The surface of NosL covered by this binder is mostly a loop, bordered on either side by short stretches of helix. It mixes aromatic and greasy side chains with charged ones, so a binder here has to satisfy both kinds. The binder is a small three-helix protein, and its first and third helices face the target. Every structure and every change in binding described here comes from computer prediction; nothing has been measured in a laboratory.

Target sequence, NosL from Cardiobacterium: MKTLITPLALALLLTACGDDKPTAAAEPVATIPTDARDYFNQMGVSDTGGSKGQVRRSDNGETLWFDSVRTTLTYLRLPETANQPLTAWVSAHDNAAQWLAVNDAWYVHTPEAPQLIGKDDYFPFADKAAAEKFAGEHQGKILRASDISEQELQL

Starting binder sequence: DDEEREALVKFLLENIDRTIKYHKEELRKTKKNDPNYKDIIKLLKIIIRKLKAMKKALKSGSISPEEFMEQYRRANIEFKIELLRLKHKEKNQ

Predicted starting complex, target first:
């Protein structure tokens, strides 16, 4: 059972069967742990600007943290992970407390991104109209997760 | 301004020190009975050496904070990808 593996998360699992894995939709963790570091670049997730990511591994219930949309998507696109049962979220640009399923978000990419958040990244929105407004204000392009290829992310 | 740049350098040095410390602890924890322990030890020694060199370069000013951030990101990503590859080779043996 995945709850047996998460002692520090203090995950509360209401399970009657013990050995059987419950079939439940994964939910995002609302609050980023203060000691969370980006899985790849090792920077404190809360130490940099911009939207953040989290990935839940279905095989062990582990949550991985990412300080950017780029590193979140990079994890999802690697050949070593692409066929794993994963659930992933990114925080909305206009509401950092809101976690968006990666495939449901509207992303803006803009040449102004380094000026705005200190790194080249993507700006996720729950609402298409909000994404369009932000893109118009910043000479941006609107994207879906499927538009952001492994090749683009490796640059 | 110079104060902001000095603060950024200090922040980056603190971050890389934490990362080196984590890898040294992982090196200490890696046991002979761990799967792929020889290859894991090799990867850990390589990343520690790279990070120490990058730290020295930042402290001496031979690379800029911007160059450091890019090299640091790249080195850490490459390390994690290699570690993932080792784990997938183990599953396929």
């Amino acid at each position: 059972m995945k709850t047996l593996i998460t002692p520090l998360a203090l995950a509360l699992l209401l399970t009657a069967c013990g050995d059987d894995k419950p079939t439940a939709a994964a939910e995002p963790v609302a609050t980023i742990p203060t000691d969370a570091r980006d899985y790849f670049n090792q920077m404190g997730v809360s130490d940099t600007g911009g939207s953040k990511g989290q990935v839940r591994r279905s095989d062990n219930g582990e949550t991985l943290w990412f300080d950017s949309v780029r590193t979140t998507l990079t994890y999802l696109r690697l050949p070593e992970t692409a066929n794993q049962p994963l659930t992933a979220w990114v925080s909305a640009h206009d509401n950092a407390a809101q976690w968006l399923a990666v495939n449901d978000a509207w992303y803006v990419h803009t040449p102004e991104a380094p000026q705005l958040i200190g790194k080249d990244d993507y700006f996720p929105f729950a609402d298409k109209a909000a994404a369009e407004k932000f893109a118009g204000e910043h000479q941006g392009k609107i994207l879906r997760a499927s538009d952001i290829s492994e090749q683009e992310l490796q640059l | 301004d110079d104060e902001e740049r000095e603060a950024l350098v200090k922040f980056l040095l603190e971050n890389i020190d934490r990362t080196i410390k984590y890898h040294k602890e992982e090196l200490r924890k890696t046991k002979k009975n761990d799967p792929n322990y020889k290859d894991i030890i090799k990867l850990l020694k390589i990343i520690i050496r790279k990070l120490k060199a990058m730290k020295k370069a930042l402290k001496s000013g031979s690379i800029s904070p911007e160059e450091f951030m890019e090299q640091y990101r790249r080195a850490n990503i490459e390390f994690k990808i290699e570690l993932l590859r080792l784990k997938h080779k183990e599953k396929n043996q």

In the starting model, the binder's helix 1 reaches the target's Arg37, Gln42, Met43 and Asp47 through Phe11, Asn15, Arg18 and Thr19. Helix 3 runs along the target's Tyr39, Phe40 and Asn41, then on to Leu78 and Glu80, using residues from Tyr72 to His88. This is the first working design, and each new design changes one or two residues of the current one.

After Ile77Leu and Lys80Ser, both on helix 3, the predicted affinity for the target is lower. Leu77 still packs against the target's Phe40, and Ser80 still meets Tyr39 and Phe40, but the whole binder shifts. Lys91 gains a salt bridge with the target's Asp59, while His88 loses its hydrogen bond to the backbone of Glu80. Serine is much shorter than lysine and probably covers the two aromatic residues less well, though the pair can't be separated. The working design is unchanged.

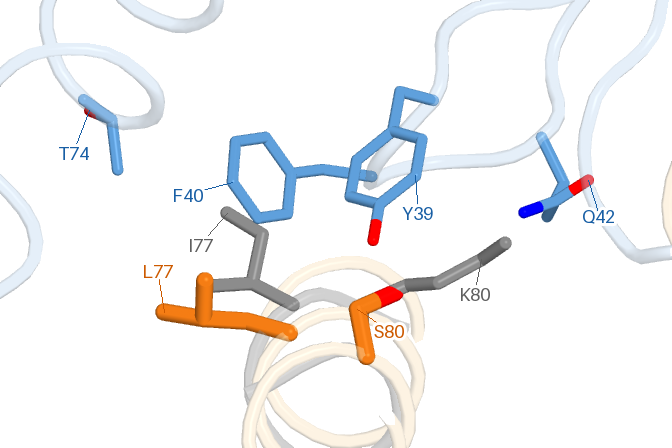
Close-up of Ile77Leu and Lys80Ser near the target's Tyr39, Phe40, Gln42 and Thr74, with the old side chains in gray, the new ones in orange and the target's residues in blue. Dashes in these pictures mark polar contacts in a single prediction; the text follows the consensus of the predictions, so the two can differ.

Incorporating Leu84Phe and His88Lys, toward the far end of helix 3, is predicted to reduce affinity sharply. Leu84 and His88 both pack against the target's Glu80. Phe84 turns to Tyr39 instead, and Lys88 finds no lasting partner, despite carrying the charge opposite to Glu80's. The likely cost is the lost hold on Glu80, but which mutation matters more is unknown. The working design stays as it was.

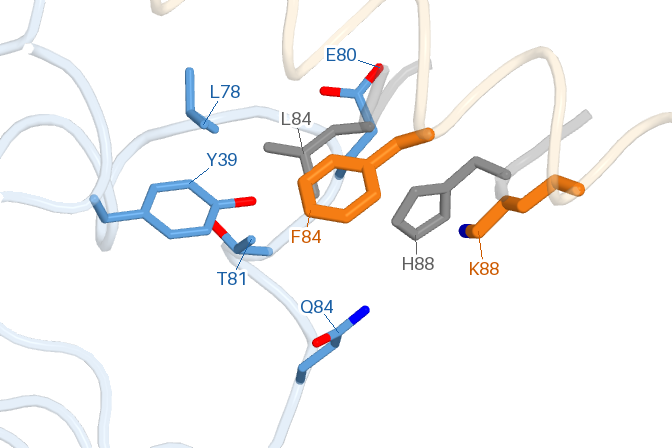
Leu84Phe and His88Lys, shown with the target's Tyr39, Leu78, Glu80, Thr81 and Gln84.

If Leu12Ile were made on helix 1, binding of this binder to the target would probably be untouched. Leu12 only grazes the target's Met43, and Ile12 has no stable contact at all. Around it, some hydrogen bonds are exchanged: Tyr72 gains one to the backbone of Asn41, while Thr19 and Asn76 lose theirs. With so little contact at position 12, there is probably little to lose. The mutation isn't kept.

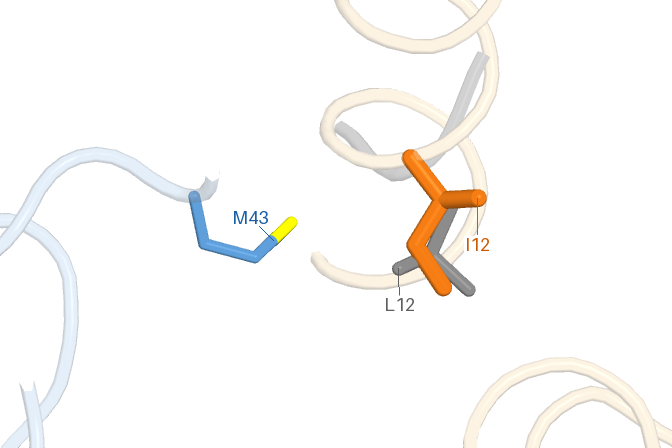
Leu12Ile beside the target's Met43.

After Leu84Tyr, a single mutation on helix 3, the affinity for the target is predicted to be much lower. On paper, Tyr84 does more than Leu84: it packs on the target's Pro79 as well as Glu80 and adds a hydrogen bond to the backbone of Glu80. But the binder moves, and Thr19 and Asn76 lose their hydrogen bonds to Arg37 and to the backbone of Asn41. The larger ring perhaps fits only if the binder shifts. Leu84 stays.

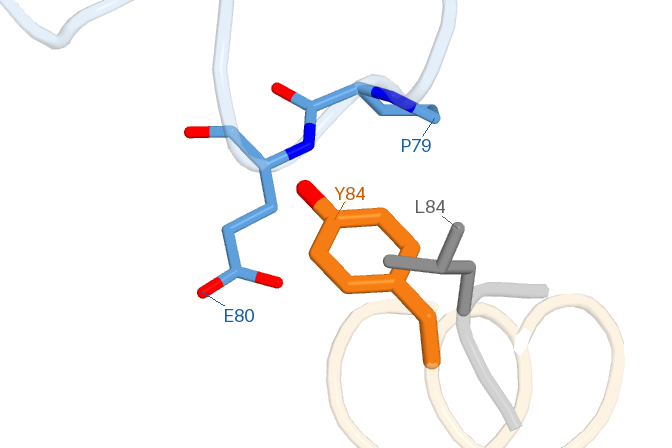
Leu84Tyr with the target's Pro79 and Glu80, the old binder laid onto the new pose.

Incorporating Tyr22Ile and His23Arg, neighbors on helix 1, is predicted to boost affinity. Neither position explains this directly. Tyr22 lightly touches the target's Arg37, and Ile22 doesn't; His23 has no stable contact, and Arg23 only brushes Gln42. Elsewhere, Arg73 now reaches Met43 and Ile77 reaches Asn41, while His88 loses its hydrogen bond. These contacts don't settle the cause, nor which mutation helps. Both are carried forward into the working design.

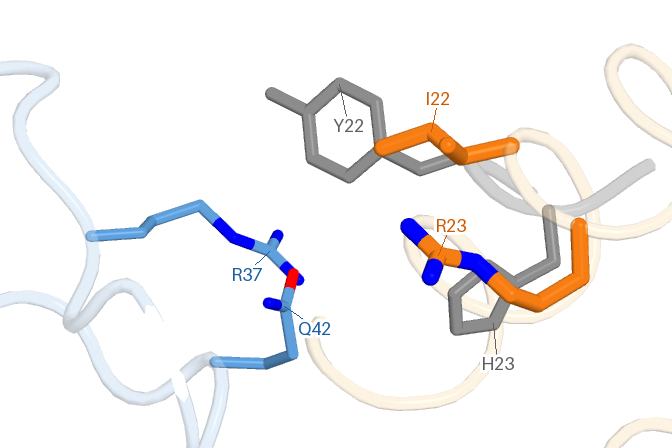
Tyr22Ile and His23Arg near the target's Arg37 and Gln42.

If Ile81Val were made on helix 3, binding to the target would probably be compromised. In the working design Ile81 packs against the target's Phe40; Val81 packs against Leu78 instead. Contacts from Arg73 to Met43 and from Ile77 to Asn41 also disappear. Valine is slightly smaller than isoleucine, so it probably fills this greasy spot less fully. Ile81 remains.

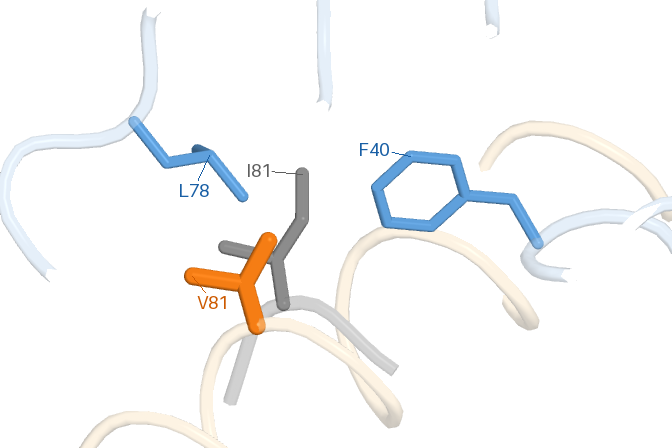
Ile81Val between the target's Phe40 and Leu78.

After Lys80Gln and Ile81Val together, the affinity for the target is again predicted to be lower. Gln80 keeps the packing on the target's Tyr39 and Phe40 and adds a hydrogen bond to the backbone of Tyr39. Val81 moves to Leu78, just as it does alone. Since Ile81Val by itself already weakens predicted binding, the extra hydrogen bond evidently doesn't rescue it; what Lys80Gln does alone stays open. Neither is kept.

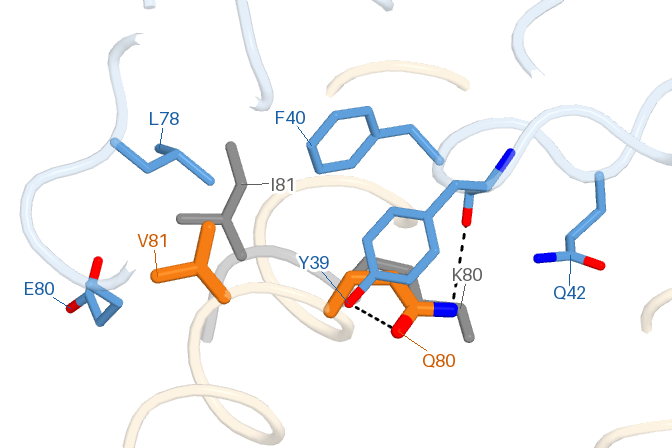
Lys80Gln and Ile81Val among the target's Tyr39, Phe40, Gln42, Leu78 and Glu80.

Incorporating Asn15Tyr on helix 1 and Lys80Trp on helix 3 is predicted to reduce affinity severely. Asn15 lies lightly against the target's loop from Arg37 to Gly44, and Lys80 packs on Tyr39 and Phe40. With the two large aromatic residues in place, the model can't settle on a reliable arrangement, so there are no new contacts to interpret. Sheer bulk may be the problem, but the pair doesn't show where. The working design is unchanged.

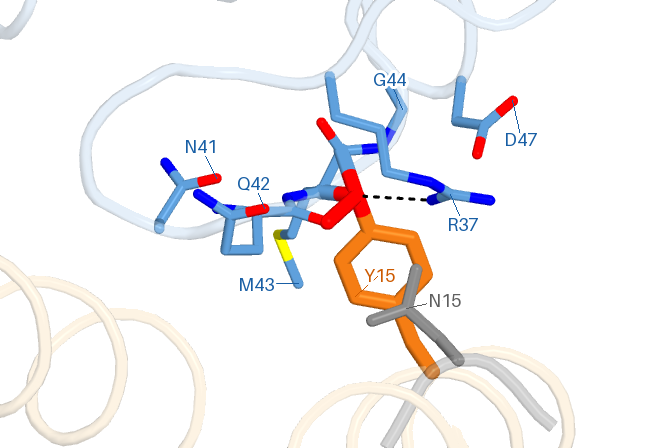
Asn15Tyr facing the target's Arg37, Asn41, Gln42, Met43, Gly44 and Asp47.

If Arg18Lys on helix 1 and Arg73Phe on helix 3 were made, binding to the target would probably be improved. Arg18 sits against the target's Arg37, which has the same charge; Lys18 only skims it. Arg73 packs on Asn41 and Met43, and Phe73 keeps both while adding Ile117. A nonpolar ring plausibly suits Met43 and Ile117 better than a charged chain does, yet the two mutations were never modelled apart. Both join the working design.

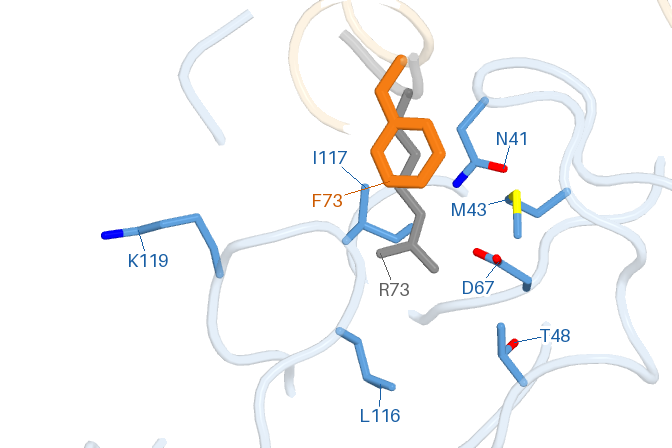
Arg73Phe with the target's Asn41, Met43 and Ile117 among the residues drawn.

After His88Gln, at the end of helix 3, the predicted affinity for the target is lower. His88 packs on the target's Glu80, whereas Gln88 only grazes Glu80 and Gln84. Ile22 gains packing on Arg37, which evidently isn't enough. Glutamine lacks histidine's flat aromatic ring and probably makes a weaker surface against Glu80. His88 stays.

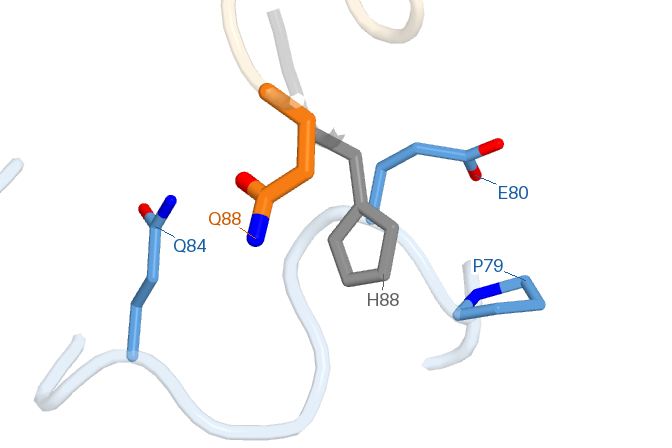
His88Gln near the target's Pro79, Glu80 and Gln84.

Incorporating Thr19Ala on helix 1 is expected to reduce affinity. Thr19 makes a hydrogen bond to the target's Arg37 and packs on Gln42; Ala19 merely touches Gln42. Hydrogen bonds from Asn15, Arg23 and Asn76 vanish too. The simplest reading is that alanine's side chain can't form the hydrogen bond that threonine's can. Thr19 remains in the working design.

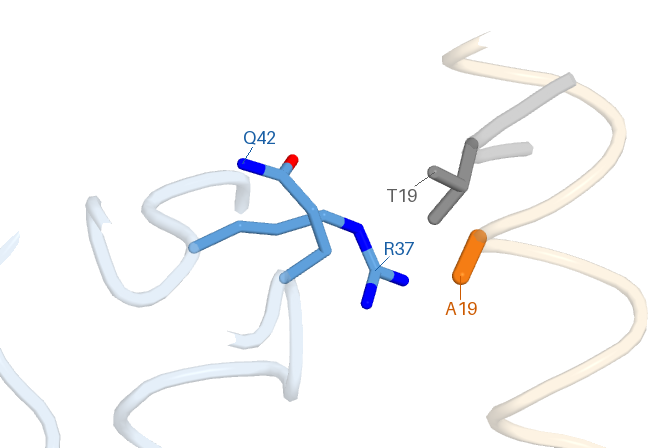
Thr19Ala beside the target's Arg37 and Gln42.

If Ile77Phe were made on helix 3, binding of this binder to the target would probably be improved. Ile77 packs on the target's Phe40; Phe77 keeps that contact and extends to Thr74. As the only mutation here, it can take the credit, and the larger aromatic side chain probably covers more of this nonpolar patch. Phe77 is carried forward.

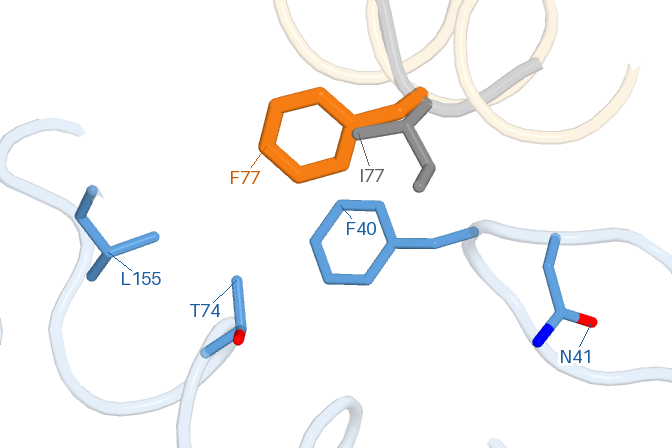
Ile77Phe with the target's Phe40, Asn41, Thr74 and Leu155.

After Met69Arg, near the start of helix 3's contact surface, the affinity for the target is predicted to be lower. Met69 packs on the target's Ile117, and Arg69 has no stable contact. Phe73 also loses Met43, and Asn76 loses its hydrogen bond to the backbone of Asn41. A charged side chain is likely a poor match for greasy Ile117. Met69 stays.

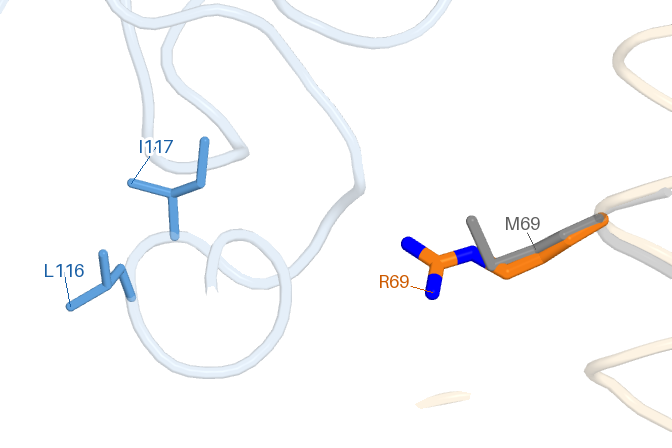
Met69Arg near the target's Leu116 and Ile117.

Incorporating Asn15Arg on helix 1 and Phe77Asn on helix 3 is predicted to reduce affinity. Asn15 bonds through its backbone to the target's Arg37 and through its side chain to the backbone of Gln42, and it packs on Met43. Arg15 trades all this for a salt bridge with Asp47. Asn77 still packs on Phe40 and gains a hydrogen bond to the backbone of Asn41, but leaves Thr74. The new polar contacts seem not to repay what is lost, though the shares can't be divided. Neither is kept.

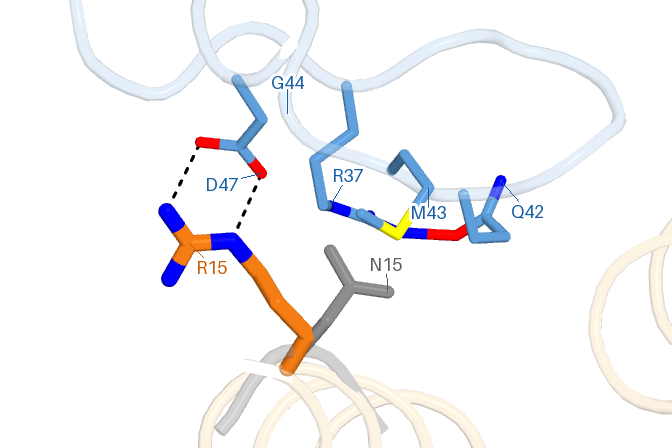
Asn15Arg with the target's Arg37, Gln42, Met43, Gly44 and Asp47.

If Asn15Asp and Arg23Gln were made, both on helix 1, binding to the target would probably be badly compromised. Asp15 forms a salt bridge with the target's Arg37 and still packs on Met43, but it lies close to Asp47, which is also negative. Gln23 only brushes Gln42, where Arg23 makes a hydrogen bond. Repulsion from Asp47 may offset the new salt bridge, but the loss at position 23 could matter as well. The working design keeps Asn15 and Arg23.

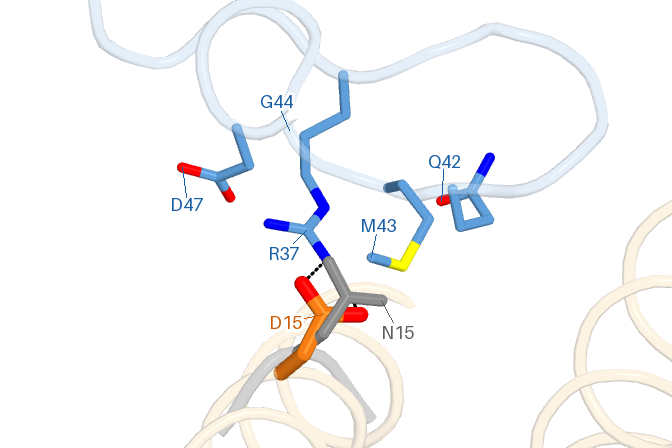
Asn15Asp with the target's Arg37, Gln42, Met43, Gly44 and Asp47.

After Lys18Ile on helix 1 and Lys80Asn on helix 3, the affinity for the target is predicted to be much lower. Ile18 packs on the target's Arg37, which Lys18 barely reaches. Asn80 makes a hydrogen bond to the backbone of Tyr39 but no longer packs on Phe40, and Thr19 loses its hydrogen bond to Arg37. Asparagine is probably too short to cover both aromatic residues, though Lys18Ile may share the blame. Both lysines stay.

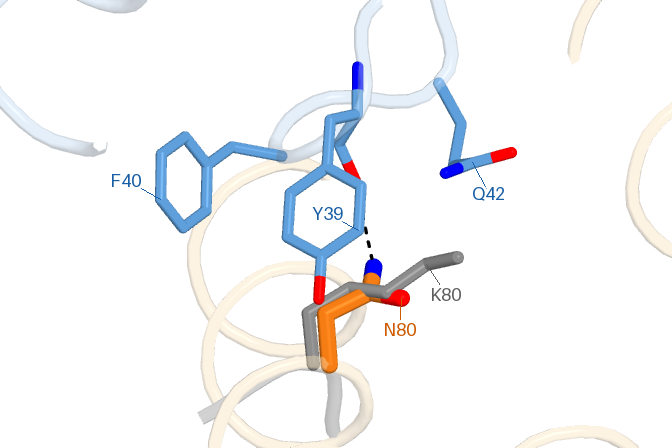
Lys80Asn near the target's Tyr39, Phe40 and Gln42.

Incorporating Glu70Lys on helix 3 is not expected to alter affinity. Glu70 only grazes the target's Ile117, and Lys70 doesn't touch the target steadily. Ile22 and Asn76 each lose a packing contact, with no visible penalty. Reversing the charge probably matters little where the side chain hardly meets the target. The mutation isn't adopted.

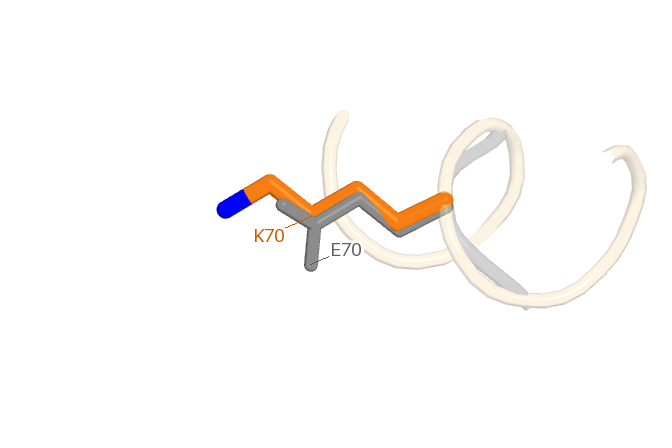
Glu70Lys, the old binder laid onto the new pose, with no target residue close enough to be drawn.

The best design overall is therefore the starting binder with Arg18Lys, Tyr22Ile, His23Arg, Arg73Phe and Ile77Phe, and its predicted affinity is far higher than the starting design's.

Final binder sequence: DDEEREALVKFLLENIDKTIKIRKEELRKTKKNDPNYKDIIKLLKIIIRKLKAMKKALKSGSISPEEFMEQYFRANFEFKIELLRLKHKEKNQ

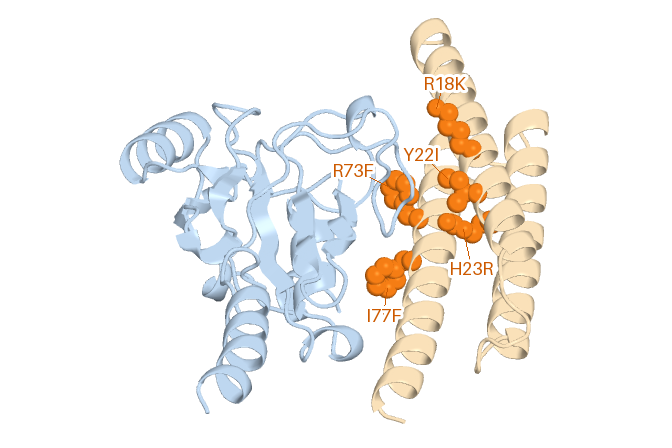
The whole final complex, with the target in pale blue, the binder in pale orange and the side chains that differ from the start as orange spheres.

For this target, the predictions favor a helix 3 that lays nonpolar side chains along the surface. Position 77 is the clearest case: phenylalanine, tested alone, improves on isoleucine over Phe40 and Thr74. Phenylalanine at 73 suits Asn41 and Met43, though it arrived together with Arg18Lys. Methionine at 69 suits Ile117, where arginine does not. Bigger isn't always better: position 81 wants isoleucine rather than the smaller valine, but position 84 wants leucine rather than the larger tyrosine.

Polar positions need a precise match. Threonine at 19 holds Arg37, and histidine at 88 rests on Glu80 better than glutamine does. Asparagine at 15 and lysine at 80 look worth keeping, since every design that replaces either one is predicted to bind less well, but those changes always came in pairs, so the evidence is weaker. The gain from Ile22 and Arg23 is also shared, and its cause is unclear. Positions 12 and 70 tolerate the one change tried at each.

What to avoid, on these predictions, is a charged side chain against Ile117, an oversized ring at position 84 and, more tentatively, a negative charge near Asp47. A new hydrogen bond or salt bridge is no guarantee either: several designs gain one and are still predicted to bind less well, so it has to be weighed against the contacts it displaces.